# Design review: a minibinder for a GntR-type protein

Target, an HTH gntR-type domain-containing protein from Pseudomonadota: MVTTASLNAAAYDALKARIVRGDLRPGAPLSERALCDELAVSRTPLREALKRLANEGLVEISETRRARVARVSVDEVVNLLAVMAVLEGLSGEQACEKASEADLVELARLQNEMESAYARADHAAYFALNQQIHLSILRMADNGPLTEYFHNLNARLRHVRERLTPTPDRWRQAVDEHAEMLALLRRRDAKRLRTLMEAHLRSKTDAYVAAMLNEGLVSMSRAA

Starting design, an 86-residue minibinder: SRRRREVERLLRSILRGLRRGTESLVGVYRKFARVVQHVDDEELIEEVVRLLLQHYAASQRGDRRRARRIERQLARAFRRVERAVR

Co-folded model of the target and the binder:
């Protein structure tokens, strides 16, 4: 028997997945009628799902009760990256404590593939492998709250991240930094890995802002 | 006016930072966002944003000659922004 709570959870999961995948862009209106039809749910579980997503910062609900995918300001991106940098650093620290030898072998394989993508100038493959490396480190940290908070924040940045185009110098530096991450993880050097991973993400802040402004993904006039 | 003097100070600070290489894009954005609150001309604002992004890209490539050309274009655009303060 399907309950209202079960329908709420299903609607929430489906909508969140579409936002995380980038199928629903920042600022896009969320039609209740269209979504009820697409998700095969009534308005009540859908509205509860939308309210939950709004509480998590993935949806905005206006005073007129209209919902849209949340927009991201420059100041919000800067703040999100600062928080995510700390979370990534913690994931590296805890991965040093918990990673198995098999984990390290698999990470080395991903690193080799990423370096090959870099050598071919294959940006799409590089970014996908970069994501897999960071998600693997997050998984090795084996920290439920860390994983949950990281994914929620990361979803808000997905559209901007997909637009990042590093300069050749920055791209080489990023490749070198990932090689050092693997080396520190193999040595279980928790403190240095935490510091490197935090700095790695913080160094990308201007690139995120440039991507936002270049793609028109940000409101200029509301940035206090 | 007081509003125009604040805009002038912010724009001068941006240009100085770009010329010296001492200003991050985040910093430039924050200063210019304060300017935008006093200017109604959306086309001019978009022009300035485009120039700021071009300067950032040139600086990231180390293309100092192009960056200096863009700085001159920004100086001209900034004077137009100052005149557009409401």
């Amino acid at each position: 028997m399907v309950t209202t709570a079960s329908l709420n959870a299903a609607a929430y999961d489906a909508l969140k997945a579409r936002i995380v995948r980038g199928d629903l862009r920042p600022g896009a209106p969320l039609s209740e009628r269209a979504l009820c039809d697409e998700l095969a749910v009534s308005r009540t579980p859908l509205r509860e799902a939308l309210k939950r997503l709004a509480n998590e910062g993935l949806v905005e609900i206006s005073e007129t009760r209209r919902a849209r995918v949340a927009r991201v300001s420059v100041d919000e991106v800067v703040n999100l990256l600062a928080v995510m940098a700390v979370l990534e650093g913690l994931s590296g620290e805890q991965a040093c404590e918990k990673a198995s030898e098999a984990d390290l072998v698999e990470l080395a394989r991903l690193q080799n593939e990423m370096e090959s993508a870099y050598a071919r100038a294959d940006h799409a493959a590089y970014f996908a492998l970069n994501q897999q490396i960071h998600l693997s480190i997050l998984r090795m940290a084996d920290n439920g709250p860390l994983t949950e908070y990281f994914h929620n924040l990361n979803a808000r940045l997905r559209h901007v991240r997909e637009r990042l185009t590093p300069t050749p110098d920055r791209w080489r530096q990023a490749v070198d930094e990932h090689a050092e991450m693997l080396a520190l993880l193999r040595r279980r050097d928790a403190k240095r890995l935490r510091t490197l991973m935090e700095a790695h993400l913080r160094s990308k802040t201007d690139a995120y802002v440039a991507a936002m402004l270049n793609e028109g993904l940000v409101s200029m006039s509301r940035a206090a | 006016s007081r509003r125009r003097r604040e805009v002038e100070r912010l724009l001068r600070s941006i240009l100085r930072g770009l010329r010296r290489g001492t200003e991050s894009l985040v910093g430039v954005y924050r200063k210019f966002a304060r300017v935008v609150q006093h200017v109604d001309d959306e086309e001019l604002i978009e022009e300035v944003v485009r120039l700021l992004l071009q300067h950032y890209a040139a600086s990231q490539r180390g293309d100092r000659r192009r960056a200096r050309r863009i700085e001159r274009q920004l100086a001209r655009a900034f004077r137009r922004v100052e005149r557009a303060v409401r």

## The site

The binder lays its helices 2 and 3 against a largely helical surface of the target. In the middle is the target's D206, followed along the same helix by V209, A210, L213 and N214. The target's V74, D75 and V78 lie alongside, and its loops contribute T167 and, near the C-terminus, M220.

The structures and effects described here are computational: prediction, not an assay, decides each outcome. Every candidate is made from the best design so far, called the template, and compared with it. All substitutions are in the binder.

## Binder positions 36 and 50

The first candidate carries V36T, in helix 2, where the valine rests against the target's M220. The predicted effect on binding is neutral, and the template is kept. T36 contacts the target's S221 instead. Threonine has nearly the shape of valine, and its hydroxyl seems to be tolerated beside this loop.

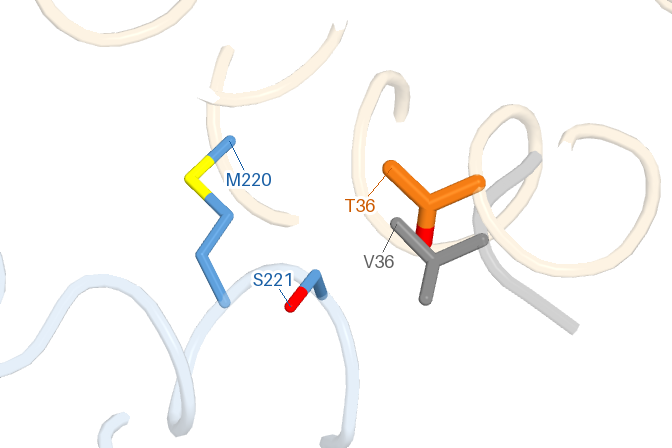
V36T beside the target's M220 and S221, with the old side chain in gray, the new one in orange and target residues in blue. These views use one predicted model apiece and draw its polar contacts as dashes; only those that persist from model to model count as bonds in the text.

R50K changes a helix 3 arginine that has no consistent contact with the target. With it applied, binding is expected to be maintained, so R50 stays. The lysine also sits clear of the target and keeps the positive charge, which probably leaves the interface undisturbed.

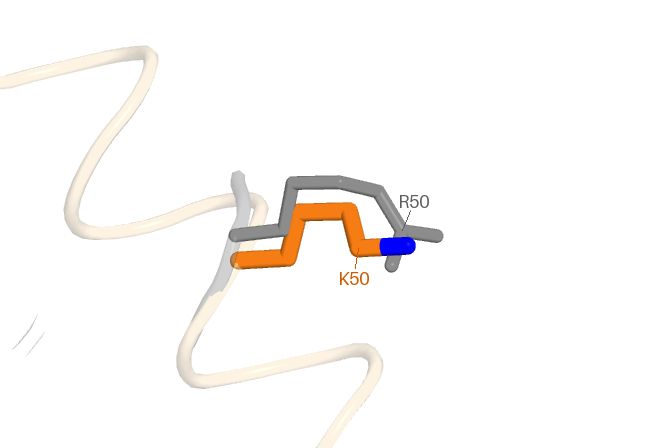
R50K, with no target residue near enough to be drawn.

## The face around the target's D206, A210 and L213

S24I+L53M alters a loop serine that grazes the target's D206 and a helix 3 leucine that lies against the target's A210, L213 and N214. This candidate underperforms the template in predicted binding and is set aside. I24 still only grazes D206, while M53 keeps A210 and L213 but loses N214. The more flexible methionine may fit less snugly than leucine, although the pairing prevents assigning the loss to either substitution.

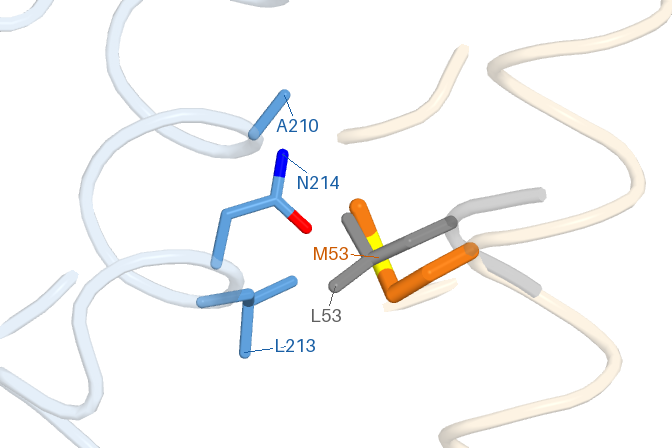
L53M with the target's A210, L213 and N214.

L25W replaces a helix 2 leucine that covers the target's D206, V209 and A210 and hydrogen-bonds to D206 through its backbone. The computed effect on binding is detrimental, and the template stands. W25 keeps all those contacts and reaches the target's L213, while the binder's V26 and Y29 both pick up V209. The added contacts do not explain the decline; the bulky indole may simply be an awkward fit.

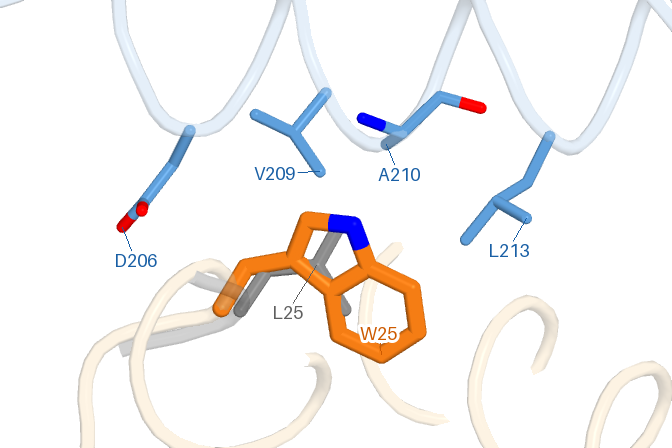
L25W with the target's D206, V209, A210 and L213.

L53F puts an aromatic ring in place of the leucine on the target's A210, L213 and N214. Binding is predicted to be reduced, and the substitution is dropped. The model cannot place this binder with confidence, so there are no new contacts to read. A rigid ring plausibly crowds a space that suits leucine.

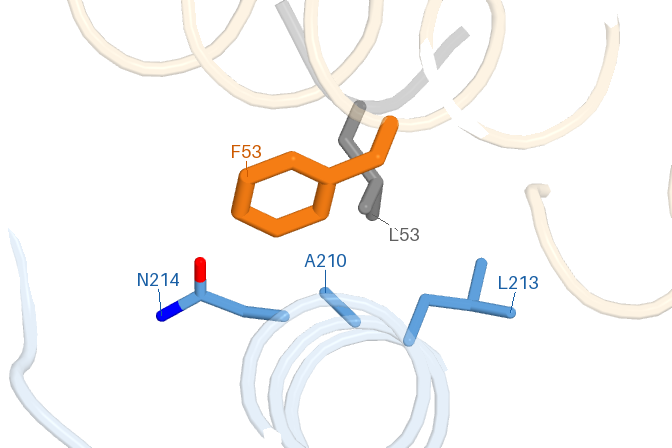
L53F with the target's A210, L213 and N214.

L53G removes the same side chain from its three target partners altogether. This candidate falls far below the template in modelled binding and is not kept. Again, no reliable arrangement of the complex emerges. Glycine offers no side chain to bury and tends to destabilize helices, and either could contribute. Taken with the phenylalanine result, this suggests that position 53 needs hydrophobic bulk of a particular size and shape.

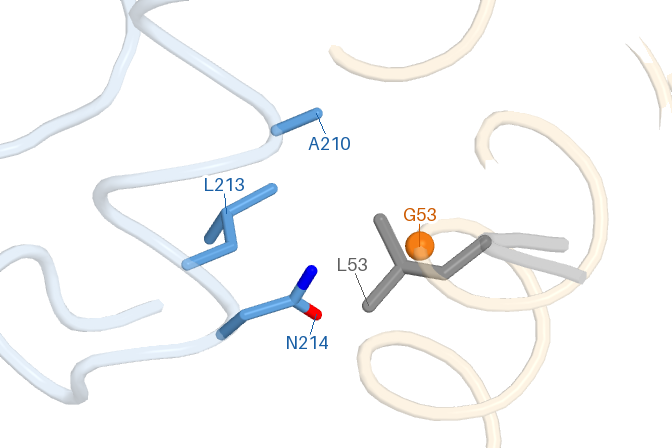
L53G with the target's A210, L213 and N214.

V26N+Y29W changes two helix 2 residues. The valine touches the target's V78 and makes a backbone hydrogen bond to D206, and the tyrosine spans the target's V74, L213 and M220. The predicted effect on binding is unfavorable, so neither is carried forward. N26 keeps the valine's contacts and adds T205 and V209 on the target. W29 loses M220, while the binder's E46 now meets the target's L217 and M220. A polar amide among nonpolar neighbors could be costly, as could the larger ring, and this candidate cannot separate the two.

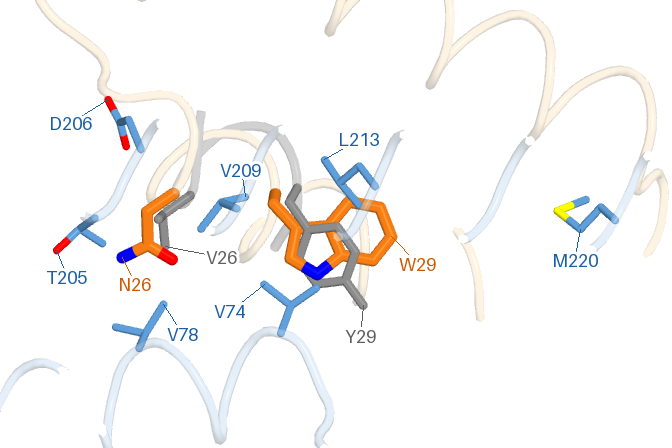
V26N+Y29W with the target's V74, V78, T205, D206, V209, L213 and M220.

Y56N shortens a helix 3 tyrosine that lies over the target's D206 and A210. With it applied, binding is expected to be greatly reduced, and Y56 is retained. The predicted placement of the binder becomes uncertain. Asparagine has neither the reach nor the flat surface of tyrosine, so the ring is probably one of the interface's main supports.

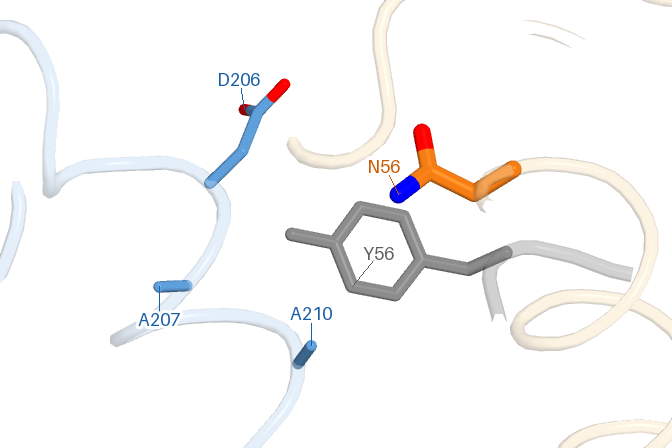
Y56N with the target's D206, A207 and A210.

## The target's D75 and C-terminal loop

A33K+E42N replaces a helix 2 alanine that only brushes the target's M220 and a helix 3 glutamate with no regular target partner. This candidate outperforms the template in predicted binding and becomes the new template. K33 forms a salt bridge with the target's D75, which already pairs with the binder's R30. N42 settles against the target's S221 and hydrogen-bonds to the backbone of R222, and the binder's E46 gains a hydrogen bond to S221. A second positive charge suits the aspartate, and an amide can donate a hydrogen bond to a backbone carbonyl where a carboxylate cannot. Either or both could account for the gain.

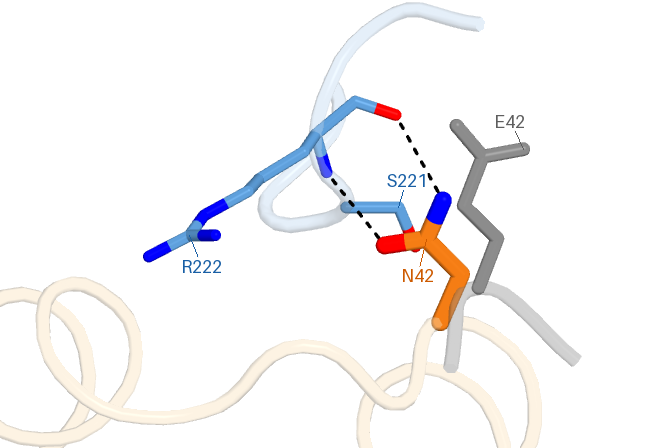
E42N with the target's S221 and R222.

R30I+I45L changes the helix 2 arginine paired with the target's D75 and a helix 3 isoleucine resting on the target's M220. The computed effect on binding is strongly detrimental, and the template remains A33K+E42N. I30 has no lasting target contact, and L45 only skims the target's R222.

The contacts along the loop also rearrange. The binder's N42 and E46 lose the target's S221, and N42 trades its bond to the R222 backbone for another hydrogen bond with that residue. The binder's V39 gains a backbone bond to R222, and V26 gains packing against the target's D206. The lost salt bridge and the disturbed loop are both credible causes, and neither substitution is tested alone.

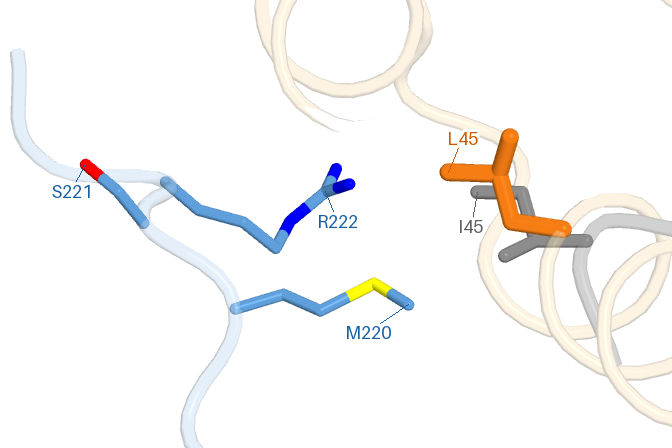
I45L with the target's M220, S221 and R222.

## The target's surface from D206 to R222

L25F revisits the leucine on the target's D206, V209 and A210. With it applied, binding is predicted to be enhanced, and this candidate becomes the template, with K33 and N42 retained. F25 keeps the backbone hydrogen bond and the leucine's packing, and extends to the target's L213. The binder's V26 and Y29 also close onto V209.

These are the same gains that tryptophan makes, so the contacts alone cannot explain the opposite outcomes. The smaller phenyl ring may fill the space without the strain of an indole, though the two are tested on different templates.

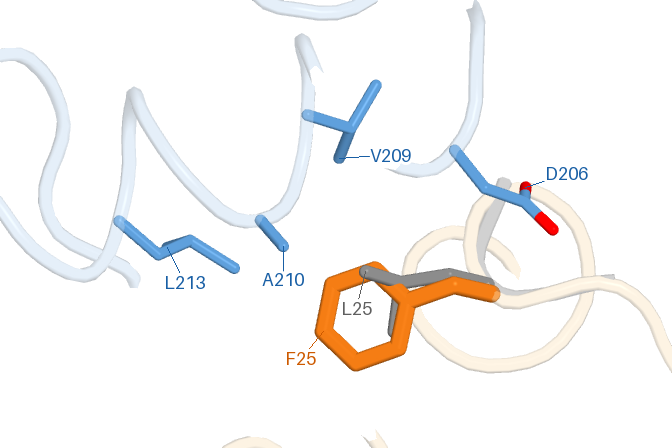
L25F with the target's D206, V209, A210 and L213.

V49F enlarges a helix 3 valine that touches the target's M220. This candidate trails the template in modelled binding, so V49 stays. F49 contacts the target's L213 and L217, and the binder's E46 picks up L217 and M220. Meanwhile the binder's Y29, F32 and V36 all lose M220. The ring seems to displace that methionine from the hydrophobic cluster around it.

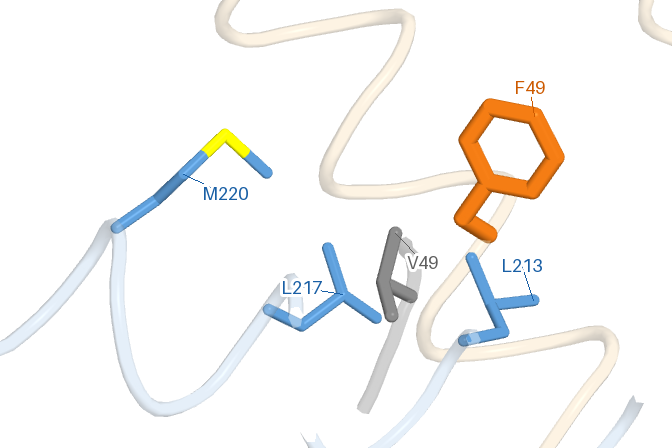
V49F with the target's L213, L217 and M220.

Q37M changes a helix 2 glutamine whose backbone hydrogen-bonds to the target's R222. The predicted effect on binding is neutral, and the template is unchanged. M37 makes the same bond. Because the contact uses the main chain, the side chain probably matters little.

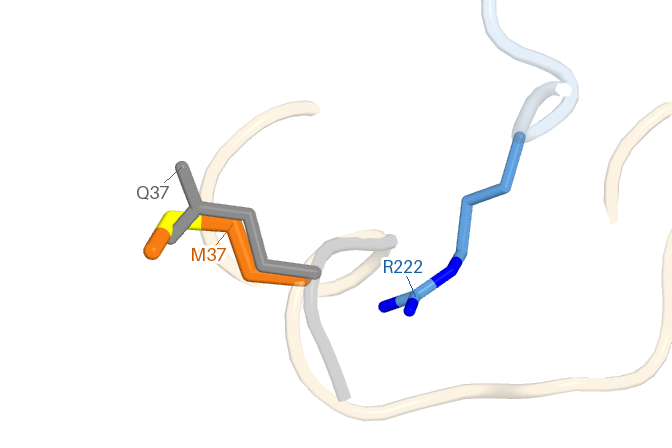
Q37M with the target's R222.

V36A+V48T trims the valine on the target's M220 and adds a hydroxyl at a helix 3 position with no steady partner on the target. Binding is expected to be maintained, and neither substitution is adopted. A36 still reaches M220, and T48 stays out of the interface. Along with V36T, this suggests that position 36 accepts several small residues.

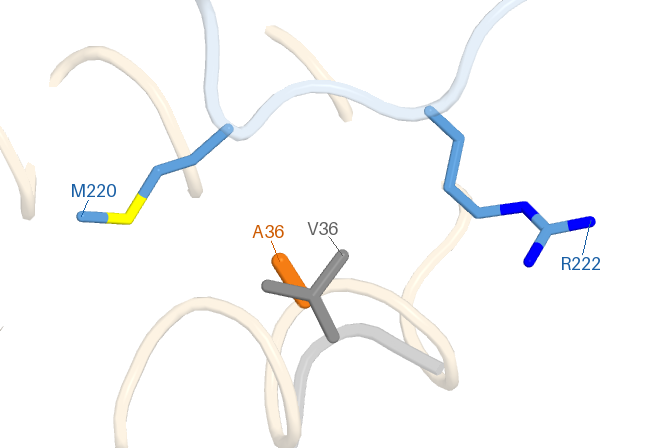
V36A with the target's M220 and R222.

F25L+Y29L replaces two helix 2 aromatics: the phenylalanine on the target's D206, V209, A210 and L213, and the tyrosine on its V74, V209, L213 and M220. This candidate underperforms the template in predicted binding and is set aside. L25 keeps only D206, including the backbone bond, and A210, while L29 loses V209. The binder's V26 also loses the target's T205, and F32 and V36 lose M220. The smaller side chains appear to loosen the packing along helix 2. Since F25L undoes an earlier gain, the separate cost of Y29L is unknown.

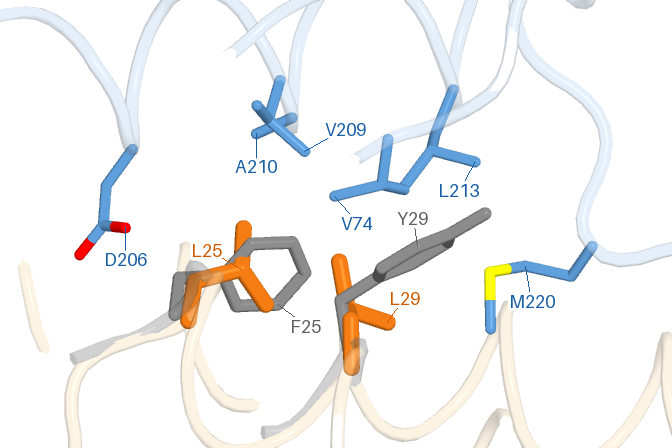
F25L+Y29L with the target's V74, D206, V209, A210, L213 and M220.

## The resulting design

The best design overall carries L25F+A33K+E42N. Its predicted binding is far better than that of the starting design, and its interface is modelled with confidence.

Final sequence: SRRRREVERLLRSILRGLRRGTESFVGVYRKFKRVVQHVDDNELIEEVVRLLLQHYAASQRGDRRRARRIERQLARAFRRVERAVR

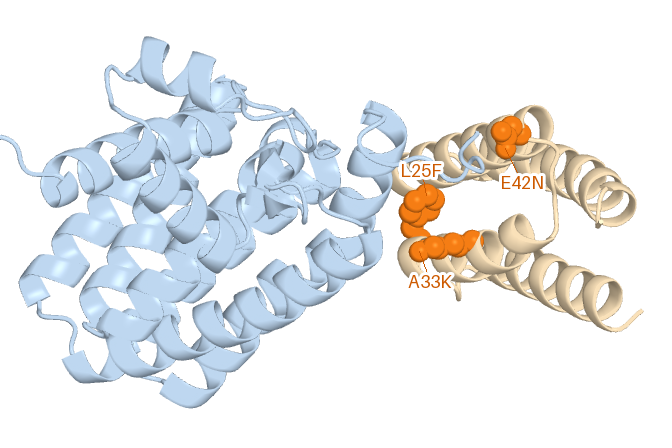
The whole final complex, with the target in pale blue, the binder in pale orange and the side chains that differ from the start as orange spheres.

## What this target wants from a binder

The predictions favor closely fitted hydrophobic side chains along the target helix from D206 to N214. On the binder, that means phenylalanine at 25, leucine at 53 and tyrosine at 56, whose side chain covers the target's D206 and A210 and, in the final model, hydrogen-bonds to the backbone of A207. The binder's V26 and Y29 extend this packing to the target's V78 and V74, and the backbones of 25 and 26 bond to D206. Both V26 and Y29 are worth keeping, though they are only changed in pairs of substitutions.

Around this core, the favored design sets two positive residues, R30 and K33, against the target's D75. It holds the target's S221 and R222 with the polar N42 and E46 and a salt bridge from D40, and surrounds the target's M220 with Y29, F32, V36, I45 and V49. The evidence for R30, K33, N42 and I45 likewise comes from paired substitutions. Binder positions 36, 37, 48 and 50 tolerate the changes tried, without predicted benefit.

The predictions argue against tryptophan at 25, phenylalanine at 49 or 53, and most strongly against L53G, Y56N and R30I+I45L. Extra bulk can add contacts and still lower predicted binding, so each side chain should be sized to the space the target leaves for it.